Changing a minibinder against a plant leucine-rich repeat protein

The starting design is a 70-residue minibinder that lays its second strand alongside a strand of the target, with helices resting on either side. The target is a disease resistance R13L4/SHOC-2-like LRR domain-containing protein from Pentapetalae. All structures and outcomes here are computer predictions, with nothing measured in a laboratory.

Target sequence: MTGSLSPSLCKLDKLTTLIVADWKDISGEIPACVTSLPDLRILELIGNKITGQIPENIGQLSKLTVLNLADNKICGSIPASIVNLGKLKHLELSNNQLTGEIPSDIGKLGMDLSHNHLCGPIPNGSPFDHLEASSFSNNDCLCGSPLRTC

Starting binder: MRIYFAFDPETEEFRFFLSPNPETLEEYIEEVEEYEGYISLDGEALEKLDPETRKKALKRLEEALEALGL

A model of the two together, with the target as the first chain:
Amino acid sequence: MTGSLSPSLCKLDKLTTLIVADWKDISGEIPACVTSLPDLRILELIGNKITGQIPENIGQLSKLTVLNLADNKICGSIPASIVNLGKLKHLELSNNQLTGEIPSDIGKLGMDLSHNHLCGPIPNGSPFDHLEASSFSNNDCLCGSPLRTC
Amino acid sequence: MRIYFAFDPETEEFRFFLSPNPETLEEYIEEVEEYEGYISLDGEALEKLDPETRKKALKRLEEALEALGL
């Protein structure tokens, strides 16, 4: 079974939870208009063939508590707007093709950023001082606690 | 079952879960099932709804499937 994420997803204004796990055949990019879904609380697209970048304005999802895009082919940087997700509790981005640095000022949350192409210093303080090294492992050149010093 | 769809008839909010593995799907359902008000739409639950509520829920299911290209 094959499928894709079309812009018609953005018409689902009453959607609160979308979980598409291990389908292996959902491809295409995340439509930028998904950031206007007013009630979305959980977005999990784990184990698919999703490409492109995380929408730049992902921080507009003011009710989002879980963002799990693990095990895809997502590229580009983690958008700076992610810091605006004030209700976010889990950020799972492992096993993608993400590049660049980890944004600072992310609030309290659990995260897994392992198996990407991230570089630069891991920010100091919460939440990063509560996370294990495995959350950052297998990147290109991350440094700073809990990994080796920069 | 490889699709889990839940619909709240009071708010018309809905949840859509898709996985080829029933065990994986069950794990995600347990993660979110603590919320009252949602009605799971397996075949038996669908038959128990009043016709107007069932029509609204099925429309949302069709829209979600179309949005995923399924």
């Amino acid at each position: 079974m094959t499928g894709s994420l079309s812009p018609s997803l953005c018409k689902l204004d009453k959607l609160t939870t979308l979980i598409v796990a291990d389908w292996k055949d959902i491809s295409g990019e995340i439509p930028a208009c998904v950031t206007s879904l007013p009630d979305l609380r959980i977005l999990e697209l784990i184990g698919n063939k999703i490409t492109g970048q995380i929408p730049e304005n992902i921080g507009q999802l003011s009710k989002l508590t879980v963002l799990n895009l693990a095990d895809n082919k997502i590229c580009g940087s983690i958008p700076a707007s992610i810091v605006n997700l004030g209700k976010l509790k889990h950020l799972e981005l492992s096993n993608n093709q993400l590049t660049g640095e980890i944004p600072s000022d992310i609030g309290k949350l659990g995260m897994d950023l392992s198996h990407n192409h991230l570089c630069g210093p891991i920010p100091n303080g919460s939440p990063f001082d509560h996370l294990e090294a495995s959350s950052f492992s297998n990147n290109d050149c991350l440094c700073g606690s809990p990994l080796r010093t920069c | 079952m490889r699709i889990y769809f839940a619909f709240d008839p009071e708010t018309e909010e809905f949840r859509f879960f898709l996985s080829p593995n029933p065990e994986t799907l069950e794990e995600y359902i347990e993660e979110v099932e603590e919320y009252e008000g949602y009605i799971s739409l397996d075949g038996e639950a669908l038959e128990k709804l009043d016709p107007e509520t069932r029509k609204k829920a099925l429309k949302r299911l069709e829209e979600a499937l179309e949005a995923l290209g399924l």

Binder F14, F16 and L18 form backbone hydrogen bonds along the target from K14 to A21, while their side chains meet target L12, L15, L18, V20 and W23. The binder's first helix sets Y28 against target I19 and E44, and its third runs past target L12, L9, S6 and S4. Each step alters the running best, initially this design, and is compared with it.

Step 1, R15->S/A64->S, leaves predicted binding about the same. On the binder's pairing strand, serine 15 keeps arginine's contact with target T17 and adds hydrogen bonds to T16 and T17. In the third helix, serine 64 only grazes target L12, as alanine does. The added bonds bring no net gain, perhaps because water satisfies these polar groups equally well, and neither change is kept.

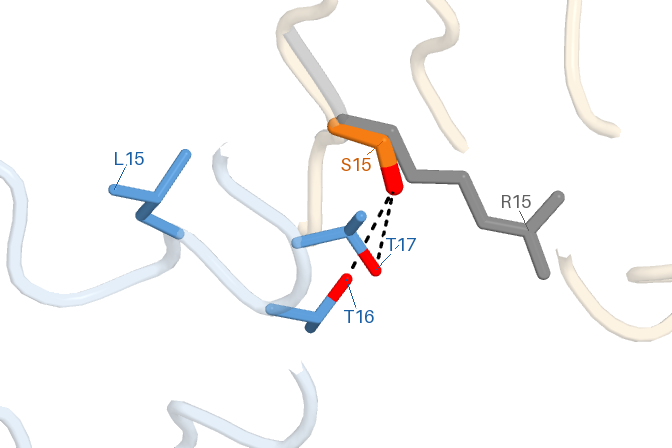
R15->S near target L15, T16 and T17, with the old side chain gray, the new one orange and target residues blue. Dashes in these pictures mark polar contacts in a single prediction; the description keeps to bonds found in a majority of the models.

Step 2, L18->Q/L70->N, is predicted to impair binding greatly. Binder L18 normally lies against target V20 and W23, and the terminal L70 against target M1. The variant cannot be placed reliably, so its contacts are unknown. Polar amides probably suit these greasy surfaces poorly, though either change could be responsible.

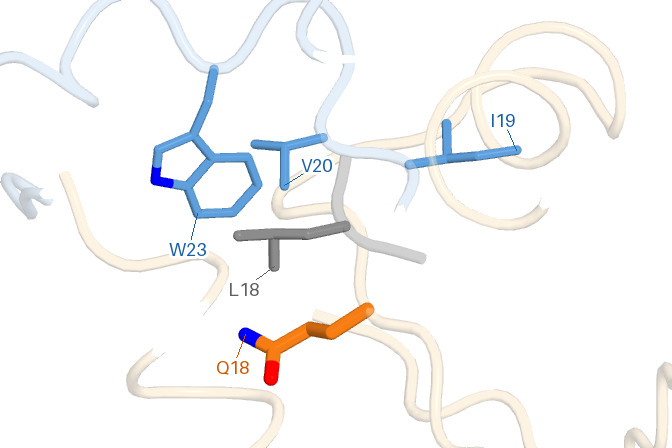
L18->Q near target I19, V20 and W23, with the variant overlaid on the earlier design's pose.

Step 3, F17->Y/A67->V, ranks worse. On the strand, tyrosine keeps phenylalanine's contact with target I19 but loses T17. In the third helix, valine touches target S8, L9 and L12 but gives up alanine's backbone hydrogen bonding to S6, and binder Y28 also leaves target E44. One reading is that a branched side chain at 67 holds the helix away from the target backbone.

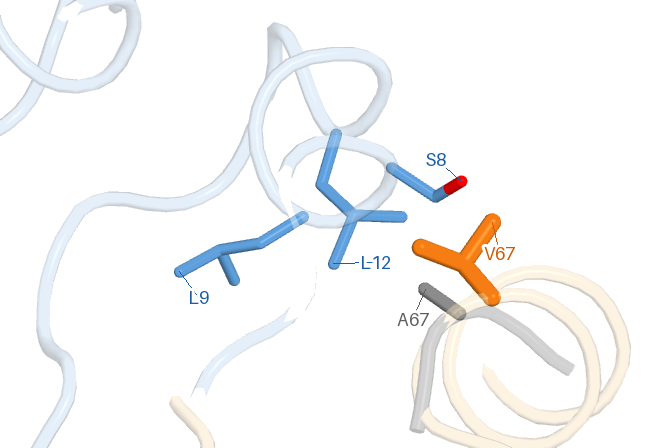
A67->V near target S8, L9 and L12, with the old binder overlaid on the new pose.

With step 4, F14->W/L70->Y, predicted binding is far weaker. Binder F14 nestles among target L12, K14 and L15 while its backbone pairs with the target, and L70 touches target M1. No dependable arrangement emerges for the variant. Tryptophan may be too large for the site, but the tyrosine cannot be excluded as a cause.

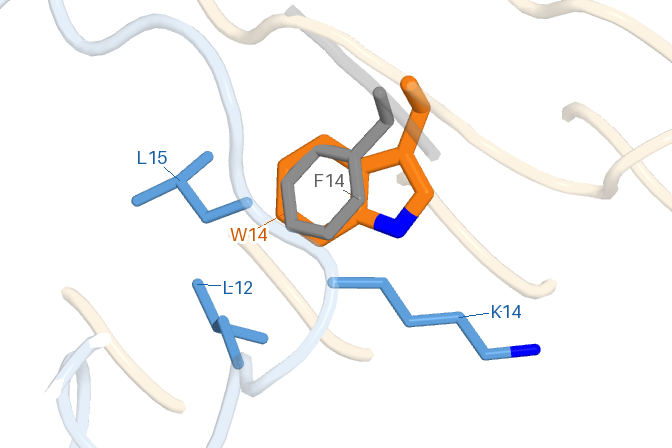
F14->W near target L12, K14 and L15.

Step 5, E63->Y/A64->Y, also ranks far worse. Both original residues sit in the binder's third helix, just brushing target L12. With adjacent tyrosines there, the binder's position becomes uncertain. Light contact need not mean there is room for aromatic rings, and crowding is a plausible explanation.

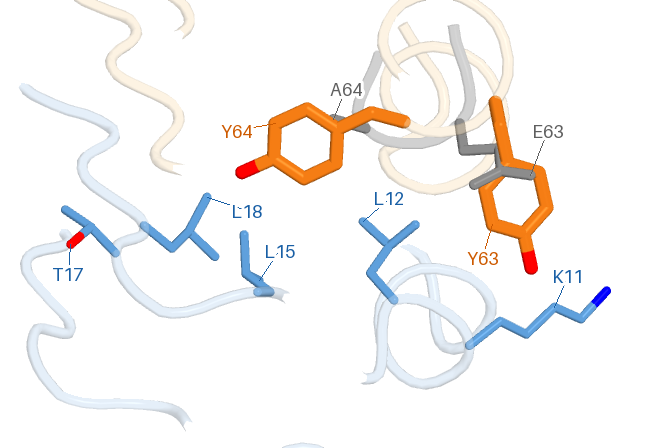
A64->Y and E63->Y near target K11, L12, L15, T17 and L18.

In step 6, Y35->I/A64->V, the modelled interface improves. Valine 64 reaches target L12 properly, and binder E63 now settles against that leucine too, although binder R60 leaves target K14. Position 35, in the first helix, has no lasting target contact before or after. A modest hydrophobic addition beside L12 is the visible explanation, but the isoleucine could help indirectly. Both changes enter the running best.

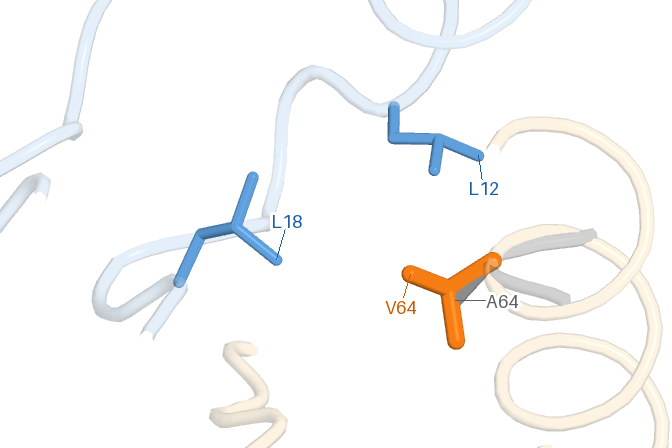
A64->V near target L12 and L18.

Step 7, E12->Q/F14->I, is predicted to weaken binding. Glutamine 12 rests on target K14, which glutamate only skims. Isoleucine 14 preserves the strand's hydrogen bonds and the contact with target L15, but loses the ring's packing against L12 and K14. Binder E63 also leaves L12, and binder R15 comes near the similarly charged target R41. Backbone pairing alone seems insufficient here.

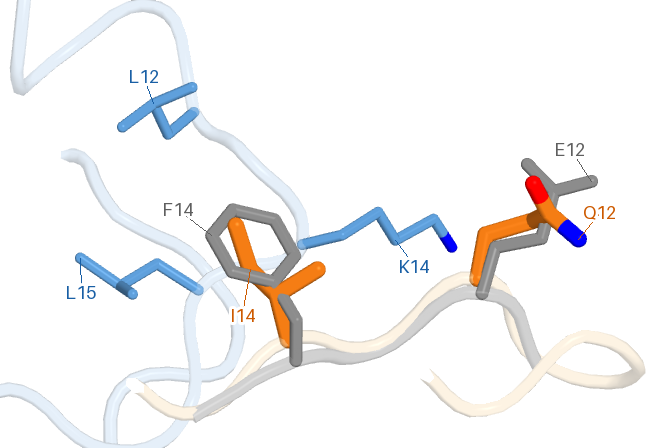
F14->I and E12->Q near target L12, K14 and L15.

Step 8, A67->I/G69->F, makes the modelled interface deteriorate sharply. Near the binder's end, phenylalanine 69 reaches target M1, L5, V20 and I26, where glycine makes only glancing contact with nearby residues. Isoleucine 67 trades target L9 for S8 and L12. However, binder 67 and 68 lose their backbone-to-backbone bonds with target S6 and S4, although 67 retains another kind of hydrogen bond to S6, and binder E63 leaves L12. The new packing apparently fails to compensate for a disturbed helix end.

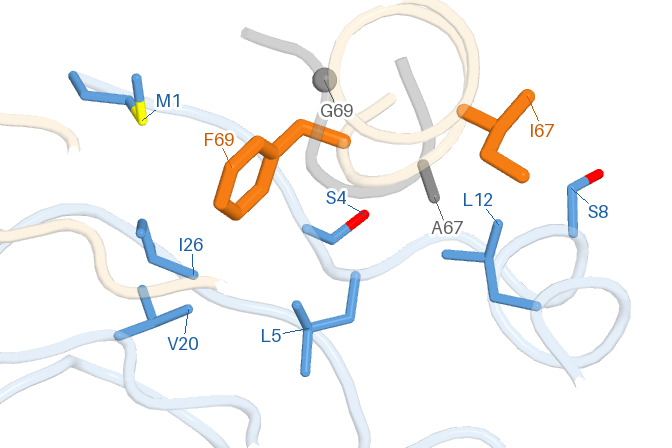
A67->I and G69->F near target M1, S4, L5, S8, L12, V20 and I26.

Step 9, V64->I/L68->G, ranks much worse. In the running best, binder V64 meets target L12 and the backbone of L68 bonds to target S4. The variant finds no convincing placement. Glycine could still form that bond, but its flexibility may fray the helix, and the larger isoleucine may also contribute.

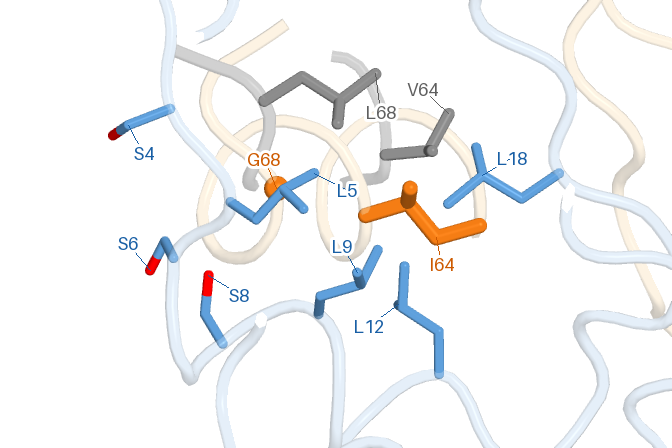
L68->G and V64->I near target S4, L5, S6, S8, L9, L12 and L18, with the variant overlaid on the earlier design's pose.

Predicted binding falls steeply in step 10, F14->I/F16->T. These strand phenylalanines cover target L12, K14, L15 and L18, and without them the binding arrangement is unresolved. Both replacements are comfortable in strands, which points toward lost hydrophobic bulk. The drop exceeds that of step 7, which shares F14->I, suggesting an added cost from threonine 16, although the accompanying changes differ.

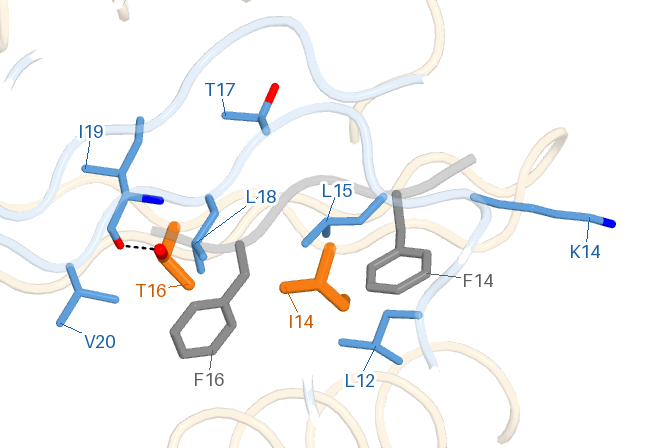
F14->I and F16->T near target L12, K14, L15, T17, L18, I19 and V20.

Step 11, Y28->N/V64->F, is predicted to impair binding severely. Binder Y28 by now both touches and hydrogen-bonds to target E44, whereas the shorter asparagine reaches only I19. Phenylalanine 64 extends beyond target L12 to L9 and L18, while binder F16 loses its own contact with that L18. The ring may be displacing a neighbor, but this cannot be separated from the loss at E44.

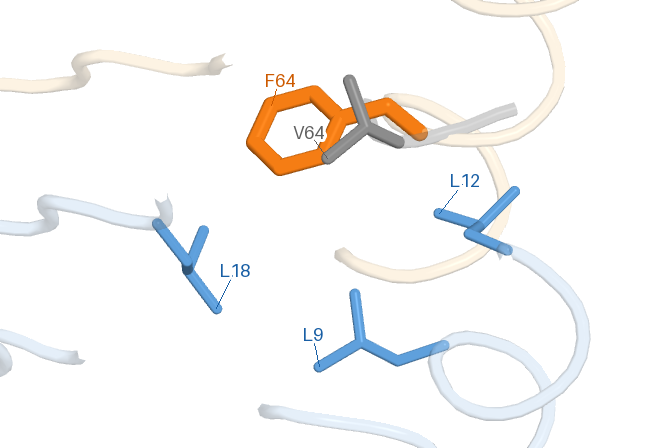
V64->F near target L9, L12 and L18.

Step 12, E12->L/A67->I, gives far weaker predicted binding. Binder E12 is peripheral, scarcely meeting target K14, while A67 sits against target L9 and bonds to the backbone of S6. The variant has no trustworthy placement. As in steps 3 and 8, a larger branched residue at 67 accompanies a decline, suggesting limited space, though it is never tested alone.

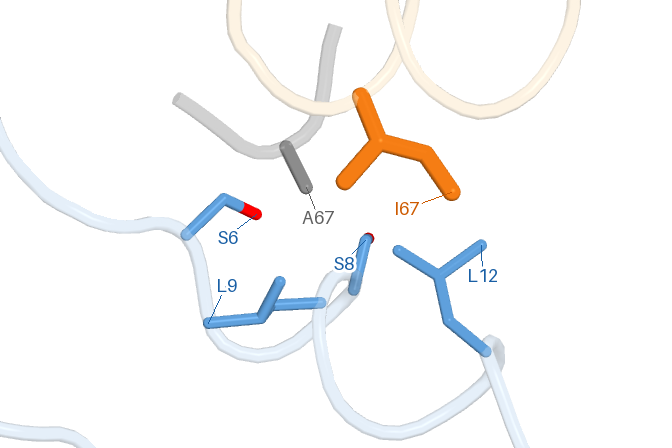
A67->I near target S6, S8, L9 and L12.

In step 13, F17->Y/E63->P, the modelled interface deteriorates greatly. Tyrosine 17 this time keeps phenylalanine's contacts with target T17 and I19. Proline 63 loosens the contact with target L12, while binder R60 regains target K14. These small shifts hardly explain the drop. Proline lacks the backbone NH that a helix needs, so distortion of the third helix is a reasonable suspect.

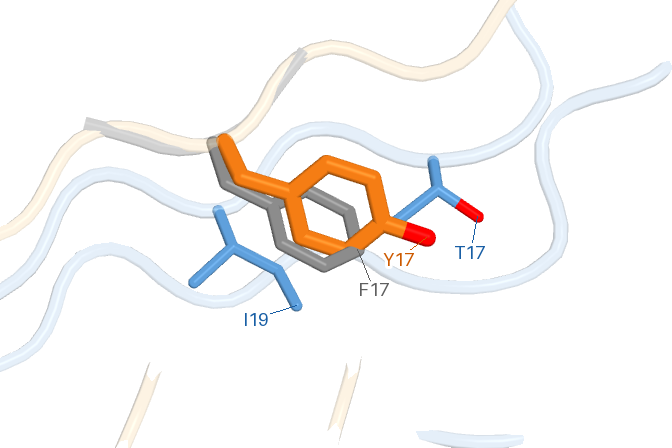
F17->Y near target T17 and I19.

Step 14, R15->P/Y38->W, ranks far below the running best. Binder R15 lies against target T17, while Y38, in the second helix, no longer makes a consistent target contact. The variant cannot be positioned with confidence. Since serine at 15 is tolerated in step 1, the likelier problem is proline bending the pairing strand, with tryptophan's role unknown.

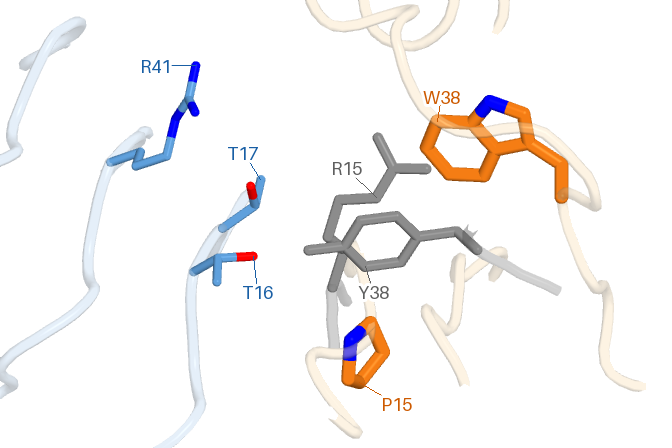
R15->P and Y38->W near target T16, T17 and R41.

Step 15, F16->L/L70->F, is predicted to weaken binding substantially. Leucine 16 keeps the backbone bonds to target T17 and I19 and the contact with target L18. Position 70 goes from brushing target W23 to resting on M1. Elsewhere, binder S19 and T24 gain contacts with target A21 and D22, and binder E63 loses L12. The contacts offer no clear explanation, although leucine may fill the space less completely than phenylalanine.

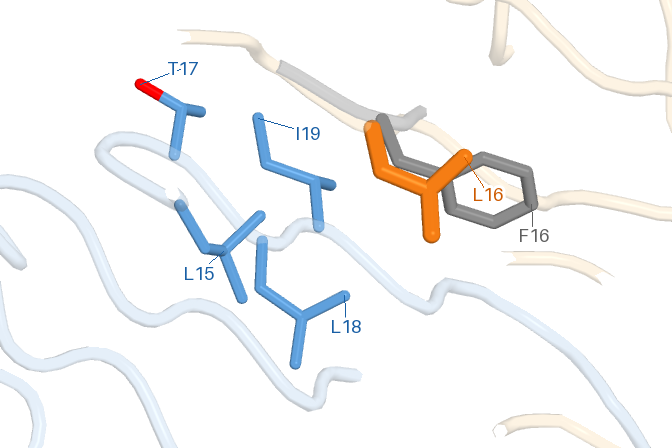
F16->L near target L15, T17, L18 and I19.

With step 16, Y28->K/G43->F, predicted binding is far stronger. Lysine 28 keeps tyrosine's packing against target I19 and E44 and replaces the hydrogen bond to E44 with a salt bridge. Its long carbon chain suits the isoleucine, and its positive tip suits the glutamate. Phenylalanine 43, replacing a loop glycine with no regular target contact, only skims target T16 and R41, while binder S19 settles against target A21. The charge pair is the likeliest source of the gain, though it is not isolated. Both changes are carried forward.

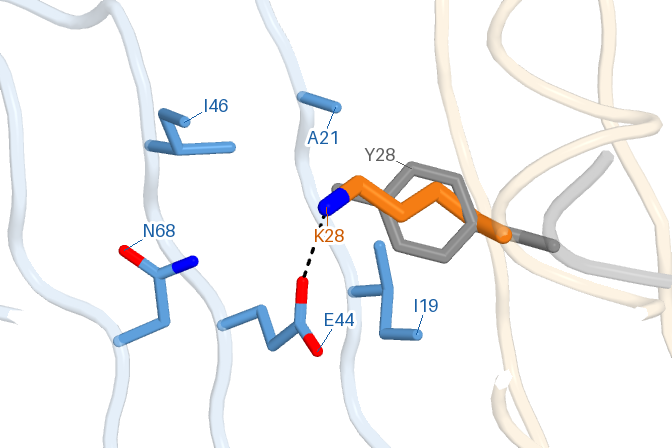
Y28->K near target I19, A21, E44, I46 and N68.

Step 17, E13->Q/I39->E, is predicted to improve binding. On the strand, binder E13 forms a salt bridge with target R41 but also lies near the negative target D39. Glutamine gives up the bridge, keeps the contact with target T16 and hydrogen-bonds to D39, so relief of repulsion may outweigh the lost attraction. Binder position 39, in the second helix, has no stable target contact with either residue, and any contribution is presumably indirect. The running best takes both changes.

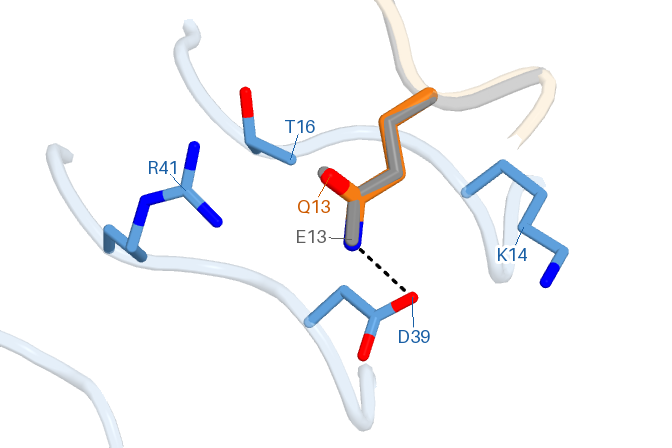
E13->Q near target K14, T16, D39 and R41.

Step 18, Q13->G/L18->P, ranks far worse. Binder Q13 meets target T16 and D39, and binder L18 pairs with the backbone of target I19 and A21 while covering V20 and W23. No reliable complex is predicted for the variant. Glycine removes a side chain and proline removes a backbone hydrogen-bond donor, so the strand is probably undermined at both ends.

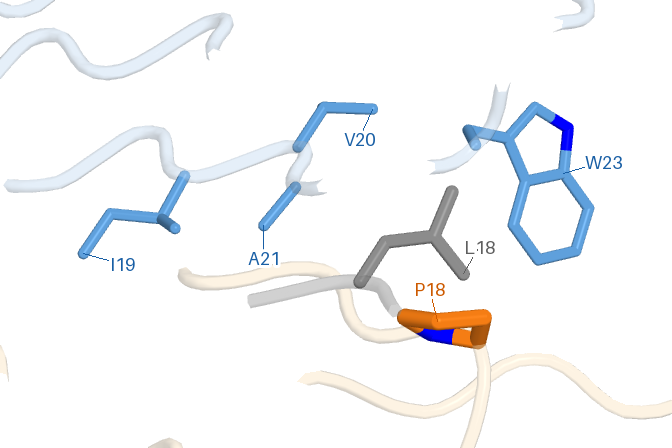
L18->P near target I19, V20, A21 and W23, with the variant overlaid on the earlier design's pose.

Step 19, E36->S/L68->E, is predicted to impair binding heavily. Binder E36, in the first helix, has a salt bridge with target R41 that serine cannot make. Glutamate 68 touches target M1 but loses leucine's backbone bond to S4. Binder L18 and A67 pick up contacts with target M1, W23 and S8, while binder E63 leaves L12. Both the lost bridge and a charge in greasy surroundings could be costly.

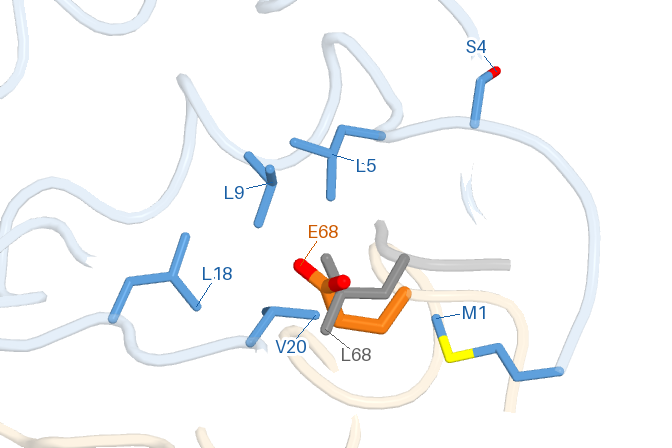
L68->E near target M1, S4, L5, L9, L18 and V20.

The best design overall comes from step 17 and carries E13->Q/Y28->K/Y35->I/I39->E/G43->F/A64->V. It ranks far better than the start, and its interface is predicted with confidence.

Final binder: MRIYFAFDPETEQFRFFLSPNPETLEEKIEEVEEIEGYESLDFEALEKLDPETRKKALKRLEEVLEALGL

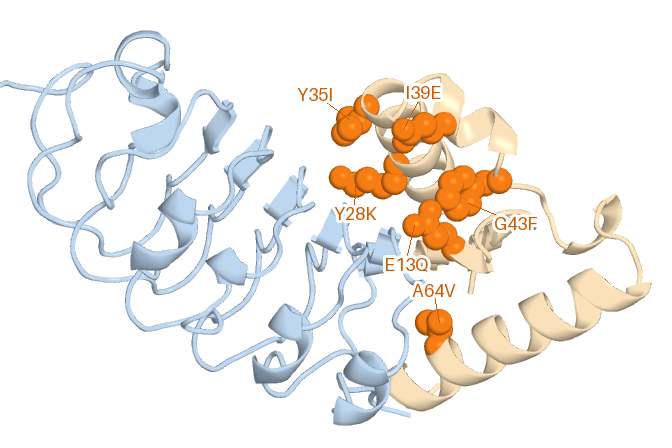
The whole final complex, with the target pale blue, the binder pale orange and side chains that differ from the start as orange spheres.

Because every step pairs its changes, preferences at single positions remain inferences. Above all, the predictions favor an intact binder strand paired with target K14 to A21, carrying phenylalanine at 14, 16 and 17 and leucine at 18. In the binder's third helix they favor valine at 64 against target L12, a small alanine at 67 and leucine at 68, preserving the backbone bonds to target S6 and S4. Around this core they favor binder lysine 28 facing target E44, glutamate 36 facing target R41 and neutral glutamine 13 beside target D39. They disfavor proline or glycine within the contacting strand and helix, polar replacements for the hydrophobic anchors, and extra bulk at binder 64, 67 and 69, even when it adds contacts.